Side-chain swaps in a minibinder against NADH-quinone oxidoreductase subunit E

The target was subunit E of NADH-quinone oxidoreductase from Anaerocolumna, or possibly one domain of it. The site was a largely helical surface where glutamates lay among aromatic, aliphatic and other polar side chains.

Target sequence: MKEQYEKLEELLDYYSDNYNNINSDQEAIKQLLHETQEIFDYLPADALQKISDKLDIKLSALSAFIKLIPQLKGENFKHKLTVCSGPRCGAKGGATILNAVEKELNVKPGKVTKDGTFLLVTQNCLKKCKTSPNIKIDEDIYHNVTVQNIPDIIKKYKK

Starting minibinder, 64 residues: SMYRRIAAAMEYFRMPAFLYRQMSESEARDRAKWYVKKAGLDPNDPKLVQEAFRQIMEEKRKAQ

This is the structural model for those sequences.
């Protein structure tokens, strides 16, 4: 577990050092995804999050490669729930909101809920978090979220 | 030996066979330097880099 993530960080350092603009090199991204899968035997969502954060590759692009390449084994989920947890968002209650979401979903960041409904991820907001705390579910953005309104927000996506 | 340490680094950061097949010589040179570093050896030593490159090319040959 911890060793696998240390391996991933070392692998990401290689790509960071050897590719000036990896976003223009689809073959390098595909190669990275295959090497990441060698570390974990599949592509955990939190590993994809680390790739996205380190190399500035959109999660949607990584997801698209996984859908197109049959050998790549992604996780299955219905909705992606993102909590902003960067230093600015954390200082304004983002950490409290993350904890409340973890309790409501009964999962840790990087994991899919038992019923397959949600993938929980975190994202660093390094610039302007004027409406913090924010939650994003798929393409829907919820601003100024409180602990009290989290269950109602999540309920909209359960069936 | 230093050569066995390079081989151990390659096994620790193993690539699937098809990636060895499609890897260009330039990519293999870059990866060779990285494996020397991961083995705890001097990545600027041309003899060590050449040996790591030789081991990568052997994996590439096996993958054919």
């Amino acid at each position: 577990m911890k060793e696998q993530y240390e391996k991933l960080e070392e692998l990401l350092d290689y790509y960071s050092d050897n590719y000036n603009n990896i976003n223009s090199d689809q073959e390098a991204i595909k190669q990275l995804l295959h090497e990441t899968q060698e570390i974990f035997d599949y592509l955990p969502a939190d590993a994809l999050q680390k790739i996205s954060d380190k190399l500035d590759i959109k999660l949607s692009a990584l997801s698209a490669f996984i859908k197109l390449i049959p050998q790549l084994k992604g996780e299955n989920f219905k909705h992606k729930l993102t909590v902003c947890s960067g230093p600015r968002c954390g200082a304004k209650g983002g950490a409290t909101i993350l904890n409340a979401v973890e309790k409501e979903l009964n999962v840790k960041p990087g994991k899919v809920t038992k019923d397959g409904t949600f993938l929980l991820v975190t994202q660093n907001c390094l610039k302007k978090c004027k409406t913090s705390p924010n939650i994003k579910i798929d393409e829907d953005i919820y601003h100024n979220v409180t602990v009290q309104n989290i269950p109602d927000i999540i309920k909209k996506y359960k069936k | 030996s230093m050569y066995r340490r390079i081989a151990a680094a390659m096994e620790y950061f193993r690539m699937p066979a098809f990636l060895y097949r499609q890897m260009s010589e330039s990519e293999a040179r870059d990866r060779a330097k990285w494996y020397v570093k991961k083995a705890g050896l001097d990545p600027n030593d041309p003899k060590l880099v050449q040996e790591a490159f030789r081991q990568i090319m052997e994996e590439k040959r096996k993958a054919q």

All structures and binding effects described here were computed, not measured. Each variant was made from and compared with the current lead, the best design up to that point, initially the starting minibinder. Swaps always refer to binder residues.

Variant 1 combined Tyr12Glu, Phe13Met and Met15Phe. Tyr12, in the first helix, had hydrogen-bonded to target Glu3 and Lys7; in the following loop, Phe13 had rested against target Lys7 and Glu10, and Met15 against target Glu35. The variant seemed, in the prediction, to bind far less strongly than the current lead. No reliable pose emerged, possibly because the new glutamate repelled target Glu3.

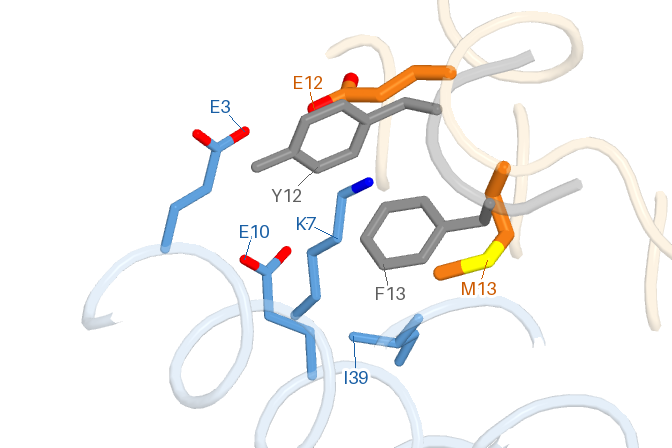
Tyr12Glu and Phe13Met overlaid on the earlier pose, with old side chains gray, new ones orange, and target Glu3, Lys7, Glu10 and Ile39 blue. Each close-up shows one of several predicted models, with close polar atoms joined by dashes; some don't hold up in repeat predictions, and the text doesn't count them.

Variant 2 paired Tyr12Phe, removing the hydroxyl near target Glu3, with Gln22Arg, at a second-helix position without a steady partner. With both in place, the modelled binder fell far short of the current lead. Its placement was uncertain, perhaps because phenylalanine cannot supply tyrosine's side-chain hydrogen bond.

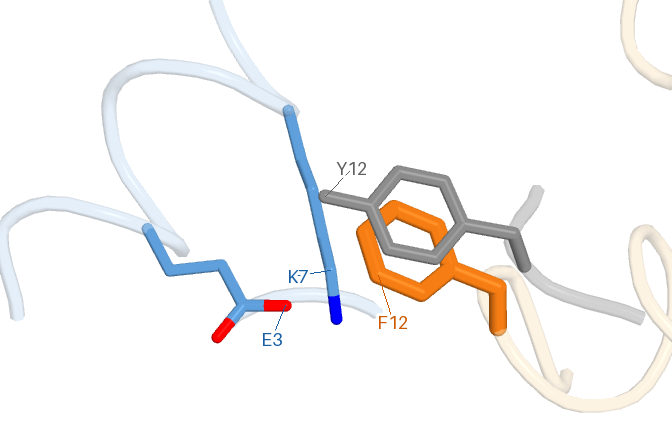
Tyr12Phe beside target Glu3 and Lys7.

Variant 3 carried Ile6Val, Tyr12Asp and Gln22Thr. Of the replaced residues, only Tyr12 had consistently touched the target. According to the prediction, the binder became far worse at holding on. It found no settled pose; a short, acidic aspartate was plausibly a poor neighbour for target Glu3.

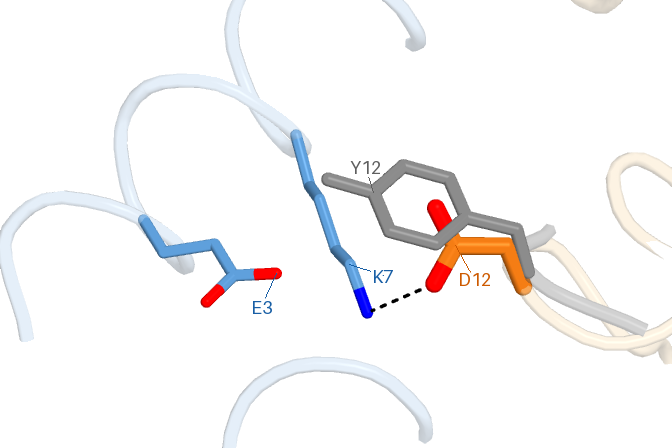
Tyr12Asp near target Glu3 and Lys7.

Variant 4 joined Leu19Arg in the second helix to Trp34Ile in the third. Leu19 had lain against target Gln31, and Trp34 across target Leu11 and Tyr14. This variant was expected to bind far less avidly than the current lead. No dependable complex formed, and either swap could have spoiled the packing.

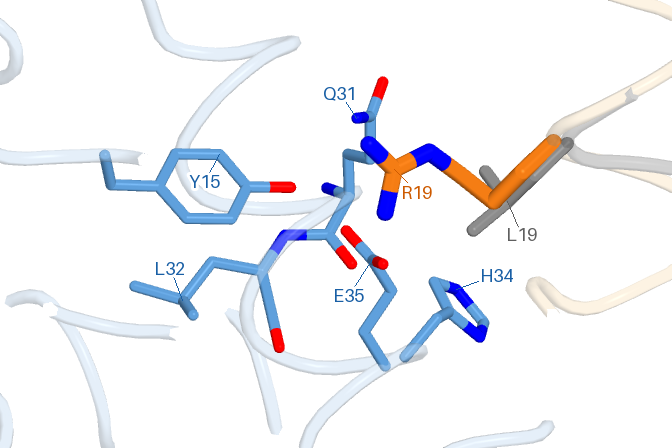
Leu19Arg overlaid on the earlier pose, near target Gln31, His34 and Glu35.

Variant 5 made two third-helix swaps, Glu27Phe and Lys38Asn. Binder Glu27 had only grazed target Tyr14 and Tyr19, whereas Lys38 had formed a salt bridge with target Glu10. The computed effect was strongly unfavorable for binding. The pose became uncertain, perhaps through loss of that charge pair or crowding by the new ring.

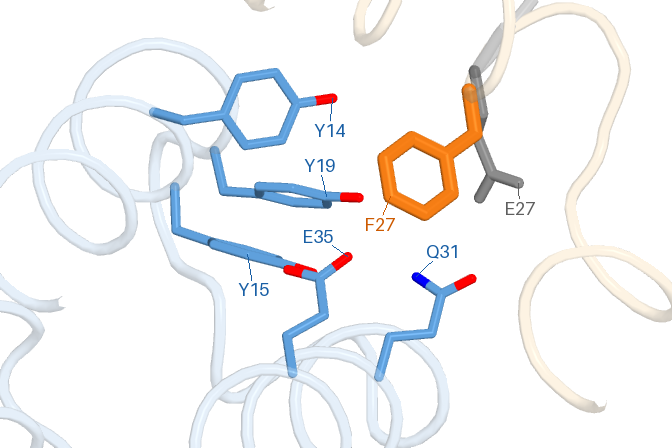
Glu27Phe among target Tyr14, Tyr15, Tyr19 and Gln31.

Variant 6 combined Phe18Arg and Arg31Thr. Phe18, in the second helix, had touched target His34; Arg31, in the third, had lain on target Tyr14 and paired with target Glu35. Against the current lead, the variant lost heavily on predicted affinity. It could not be placed reliably, conceivably because threonine lacks arginine's reach and charge.

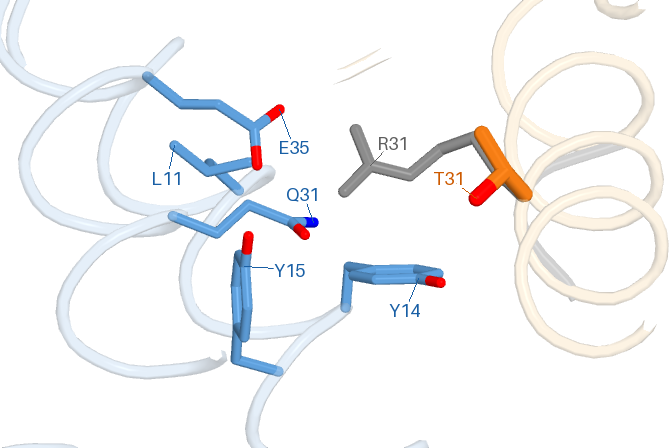
Arg31Thr overlaid on the earlier pose, near target Tyr14, Tyr15 and Glu35.

Variant 7 brought together Phe18His, Gln22Arg and Lys33Arg. Only Phe18 had had a steady partner, target His34. The modelled variant seemed to bind more strongly than the current lead, and replaced it. His18 kept the packing and added a hydrogen bond to target His34, Arg22 formed a salt bridge with target Glu27, and Arg33 made no lasting contact. Either new bond might have helped. The tolerance of Gln22Arg here also cast suspicion on Tyr12Phe in variant 2.

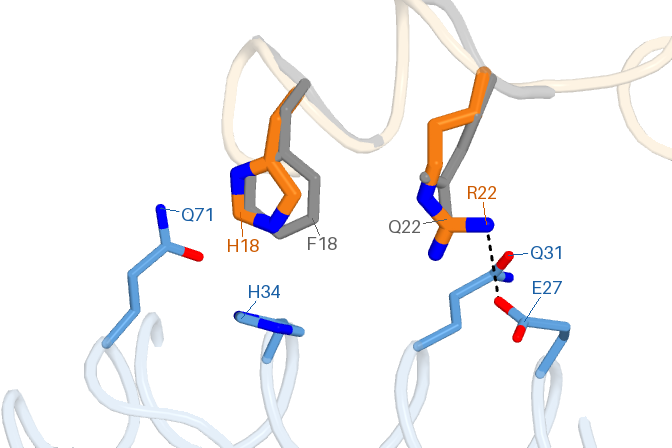
Phe18His and Gln22Arg with target Glu27, Gln31 and His34.

Variant 8 introduced Arg4Glu in the first helix and Met23Ile in a loop, where neither old residue had steadily engaged the target. With these in place, the binder was predicted to outbind the current lead, and both swaps were carried forward. Neither new residue engaged it either, but binder Arg31 gained a hydrogen bond to target Tyr14, and binder Lys38 regained packing against target Glu10. Any benefit was presumably indirect.

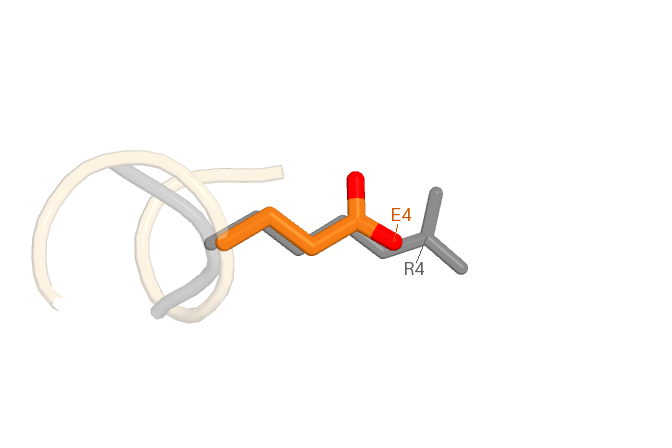
Arg4Glu, with no target residue near enough to be drawn.

Variant 9 made the single swap Arg31Asn. The arginine had by then been hydrogen-bonding to target Tyr14 and Tyr15, besides its packing and its salt bridge to target Glu35. According to the prediction, the binder held the target far less well. No credible pose remained, suggesting that a short, neutral amide could not span these partners.

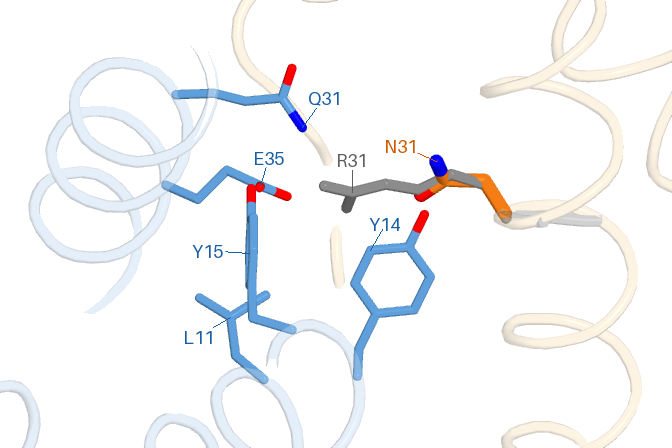
Arg31Asn overlaid on the earlier pose, beside target Tyr14, Tyr15 and Glu35.

Variant 10 carried Tyr12Asn, Glu27Tyr and Trp34Tyr. In the current lead, binder Glu27 hydrogen-bonded to target Tyr14, Tyr19 and Gln31, while Tyr12 and Trp34 held their original contacts. The variant was expected to bind far less avidly. With three contact points altered and no clear pose, the cause could not be singled out.

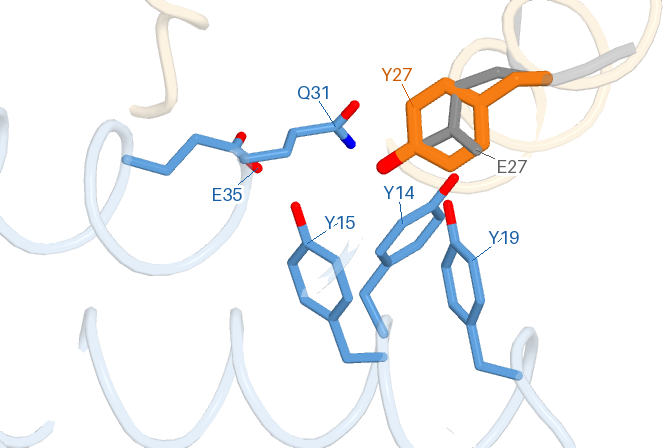
Glu27Tyr overlaid on the earlier pose, among target Tyr14, Tyr19 and Gln31.

Variant 11 combined Tyr12Trp and Phe13Met, at the patch formed by target Glu3, Lys7 and Glu10, with Arg22Met, replacing the partner of target Glu27. The computed effect was unfavorable for binding. Trp12 preserved the hydrogen bonds, and Met13 lay against target Lys7 and Leu11, but Met22 found no steady partner. The missing salt bridge was a plausible, though not isolated, cause.

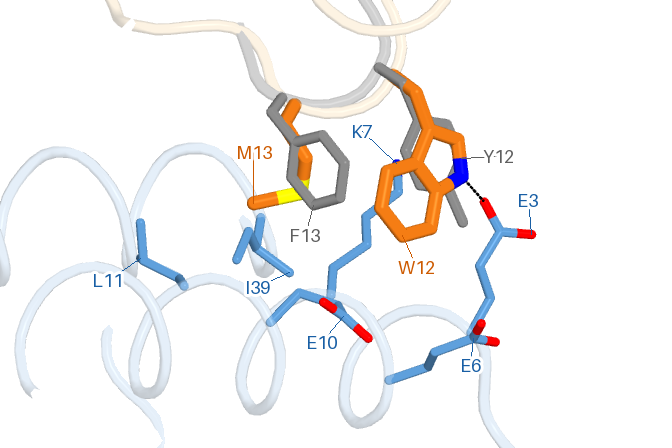
Tyr12Trp and Phe13Met with target Glu3, Lys7, Glu10 and Leu11.

Variant 12 comprised Phe13Trp, Leu19Phe and Glu27Arg. Phe13 had touched target Lys7 and Glu10, Leu19 target Gln31 and Glu35, and binder Glu27 had held its hydrogen-bond network. The variant roughly tied with the current lead on predicted affinity and was not kept. Trp13 also reached target Leu11, and Phe19 met target Gln31 and His34. Arg27 paired with target Asp25 and hydrogen-bonded to target Tyr19 and the Asn18 backbone. Packing lost at binder Met15, Pro16 and Asp30 may have offset these gains.

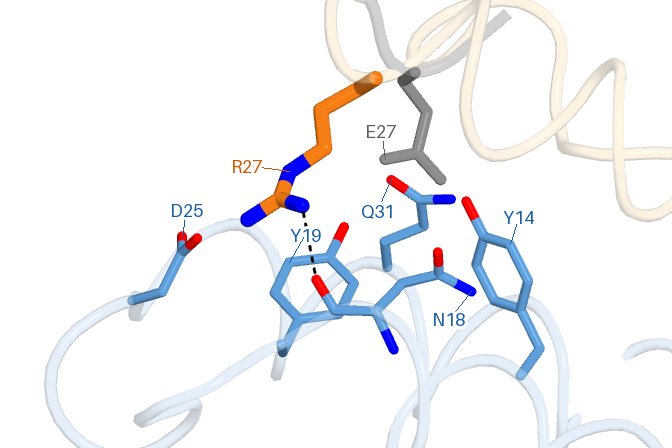
Glu27Arg with target Asn18, Tyr19 and Asp25.

Variant 13 altered third-helix neighbours through Asp30Met and Arg31Leu. Asp30 had rested on target Tyr14 and Asn18, beside the arginine's network. With these swaps, the modelled binder greatly underperformed the current lead. It had no trustworthy pose, probably in part because leucine cannot replace arginine's polar bonds.

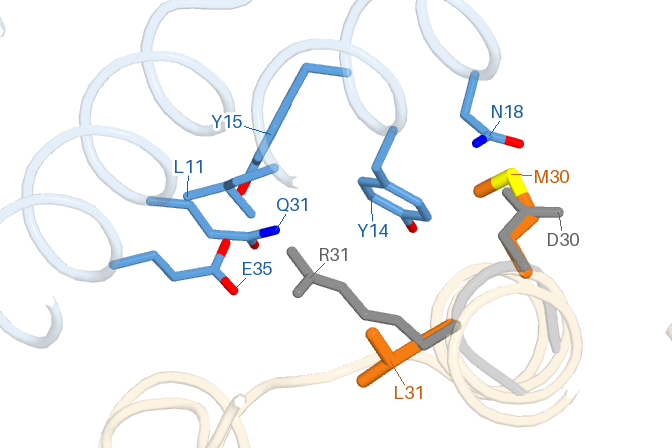
Asp30Met and Arg31Leu overlaid on the earlier pose, near target Tyr14, Asn18 and Glu35.

Variant 14 carried Phe13Lys, Leu19Arg and Arg31Tyr, replacing the partners of target Lys7, Gln31 and Glu35, among others. According to the prediction, it held the target far more weakly. Its position was unresolved; losing Arg31 could have sufficed, although putting charges at two nonpolar positions may have contributed.

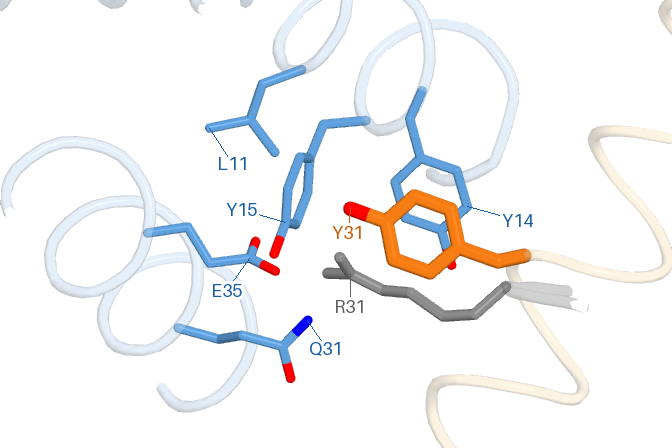
Arg31Tyr beside target Tyr14, Tyr15 and Glu35.

Variant 15 contained only His18Leu, at the residue that had packed against and hydrogen-bonded to target His34. It was expected to bind about as well as the current lead, which stayed unchanged. Leu18 kept the packing without the hydrogen bond, implying that the bond added little.

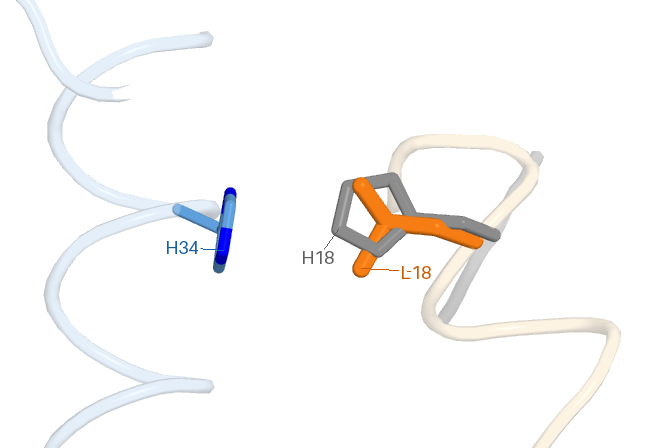
His18Leu next to target His34.

Variant 16 used Arg31Glu to reverse the charge that had faced target Glu35. The computed effect on binding was strongly unfavorable. No convincing pose survived. Repulsion may have played a part, but neutral replacements had also fared badly, pointing to the loss of arginine's own interactions.

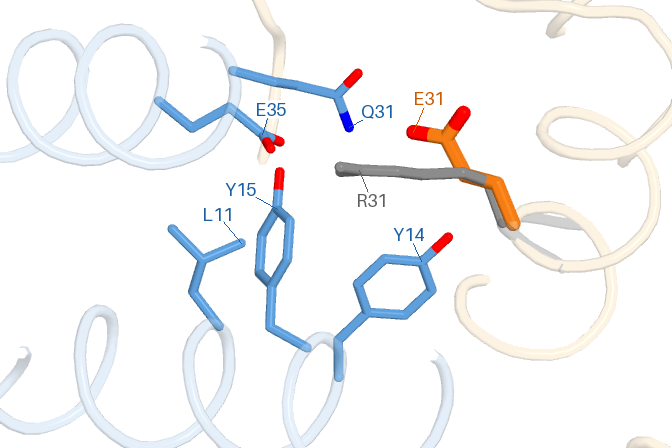
Arg31Glu overlaid on the earlier pose, near target Tyr14, Tyr15 and Glu35.

Variant 17 made the swap Asp30Asn, where the aspartate had touched target Tyr14 and Asn18. It won on predicted affinity and became the current lead. Asn30 touched the same residues, so the contacts did not explain the gain; shedding a negative charge near an acidic surface may have helped.

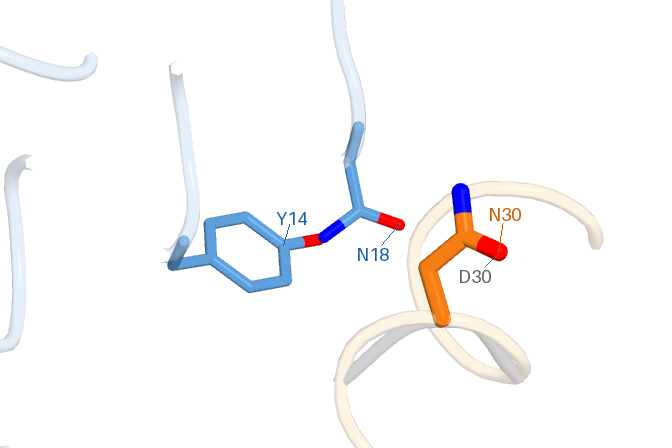
Asp30Asn against target Tyr14 and Asn18.

The best design overall was variant 17, carrying Arg4Glu, Phe18His, Gln22Arg, Met23Ile, Asp30Asn and Lys33Arg. It was predicted to bind far better than the starting minibinder, with a confidently modelled interface.

Final sequence: SMYERIAAAMEYFRMPAHLYRRISESEARNRARWYVKKAGLDPNDPKLVQEAFRQIMEEKRKAQ

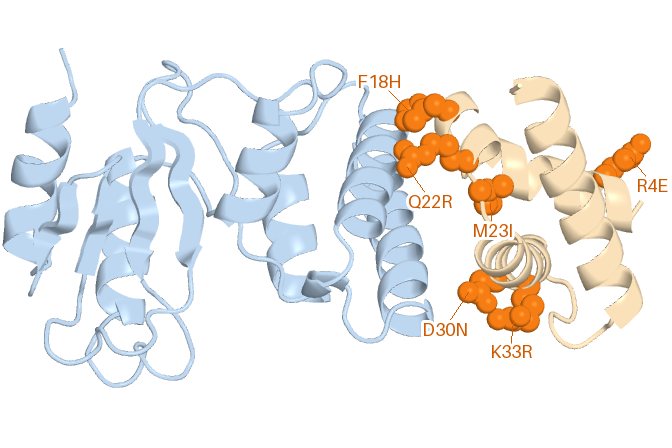
The final complex, with the target pale blue, the binder pale orange and side chains that differ from the start as orange spheres.

The predictions most clearly favored arginine at binder position 31, where it linked target Tyr14, Tyr15 and Glu35. They also favored tyrosine at 12, apparently as an aromatic hydrogen-bond donor to target Glu3, although that position was never changed alone. Position 18 accepted histidine or leucine against target His34, and position 30 preferred a neutral amide to an acid.

Less directly, they supported binder Arg22 and Lys38 opposite target Glu27 and Glu10, a hydrogen-bonding side chain at binder position 27, and nonpolar packing from binder Phe13, Met15, Pro16, Leu19 and Trp34. They argued against replacing Arg31 and, on the evidence of combined swaps, against acidic, small or non-donating side chains at 12, positive charges at 13 or 19, and smaller side chains at 34.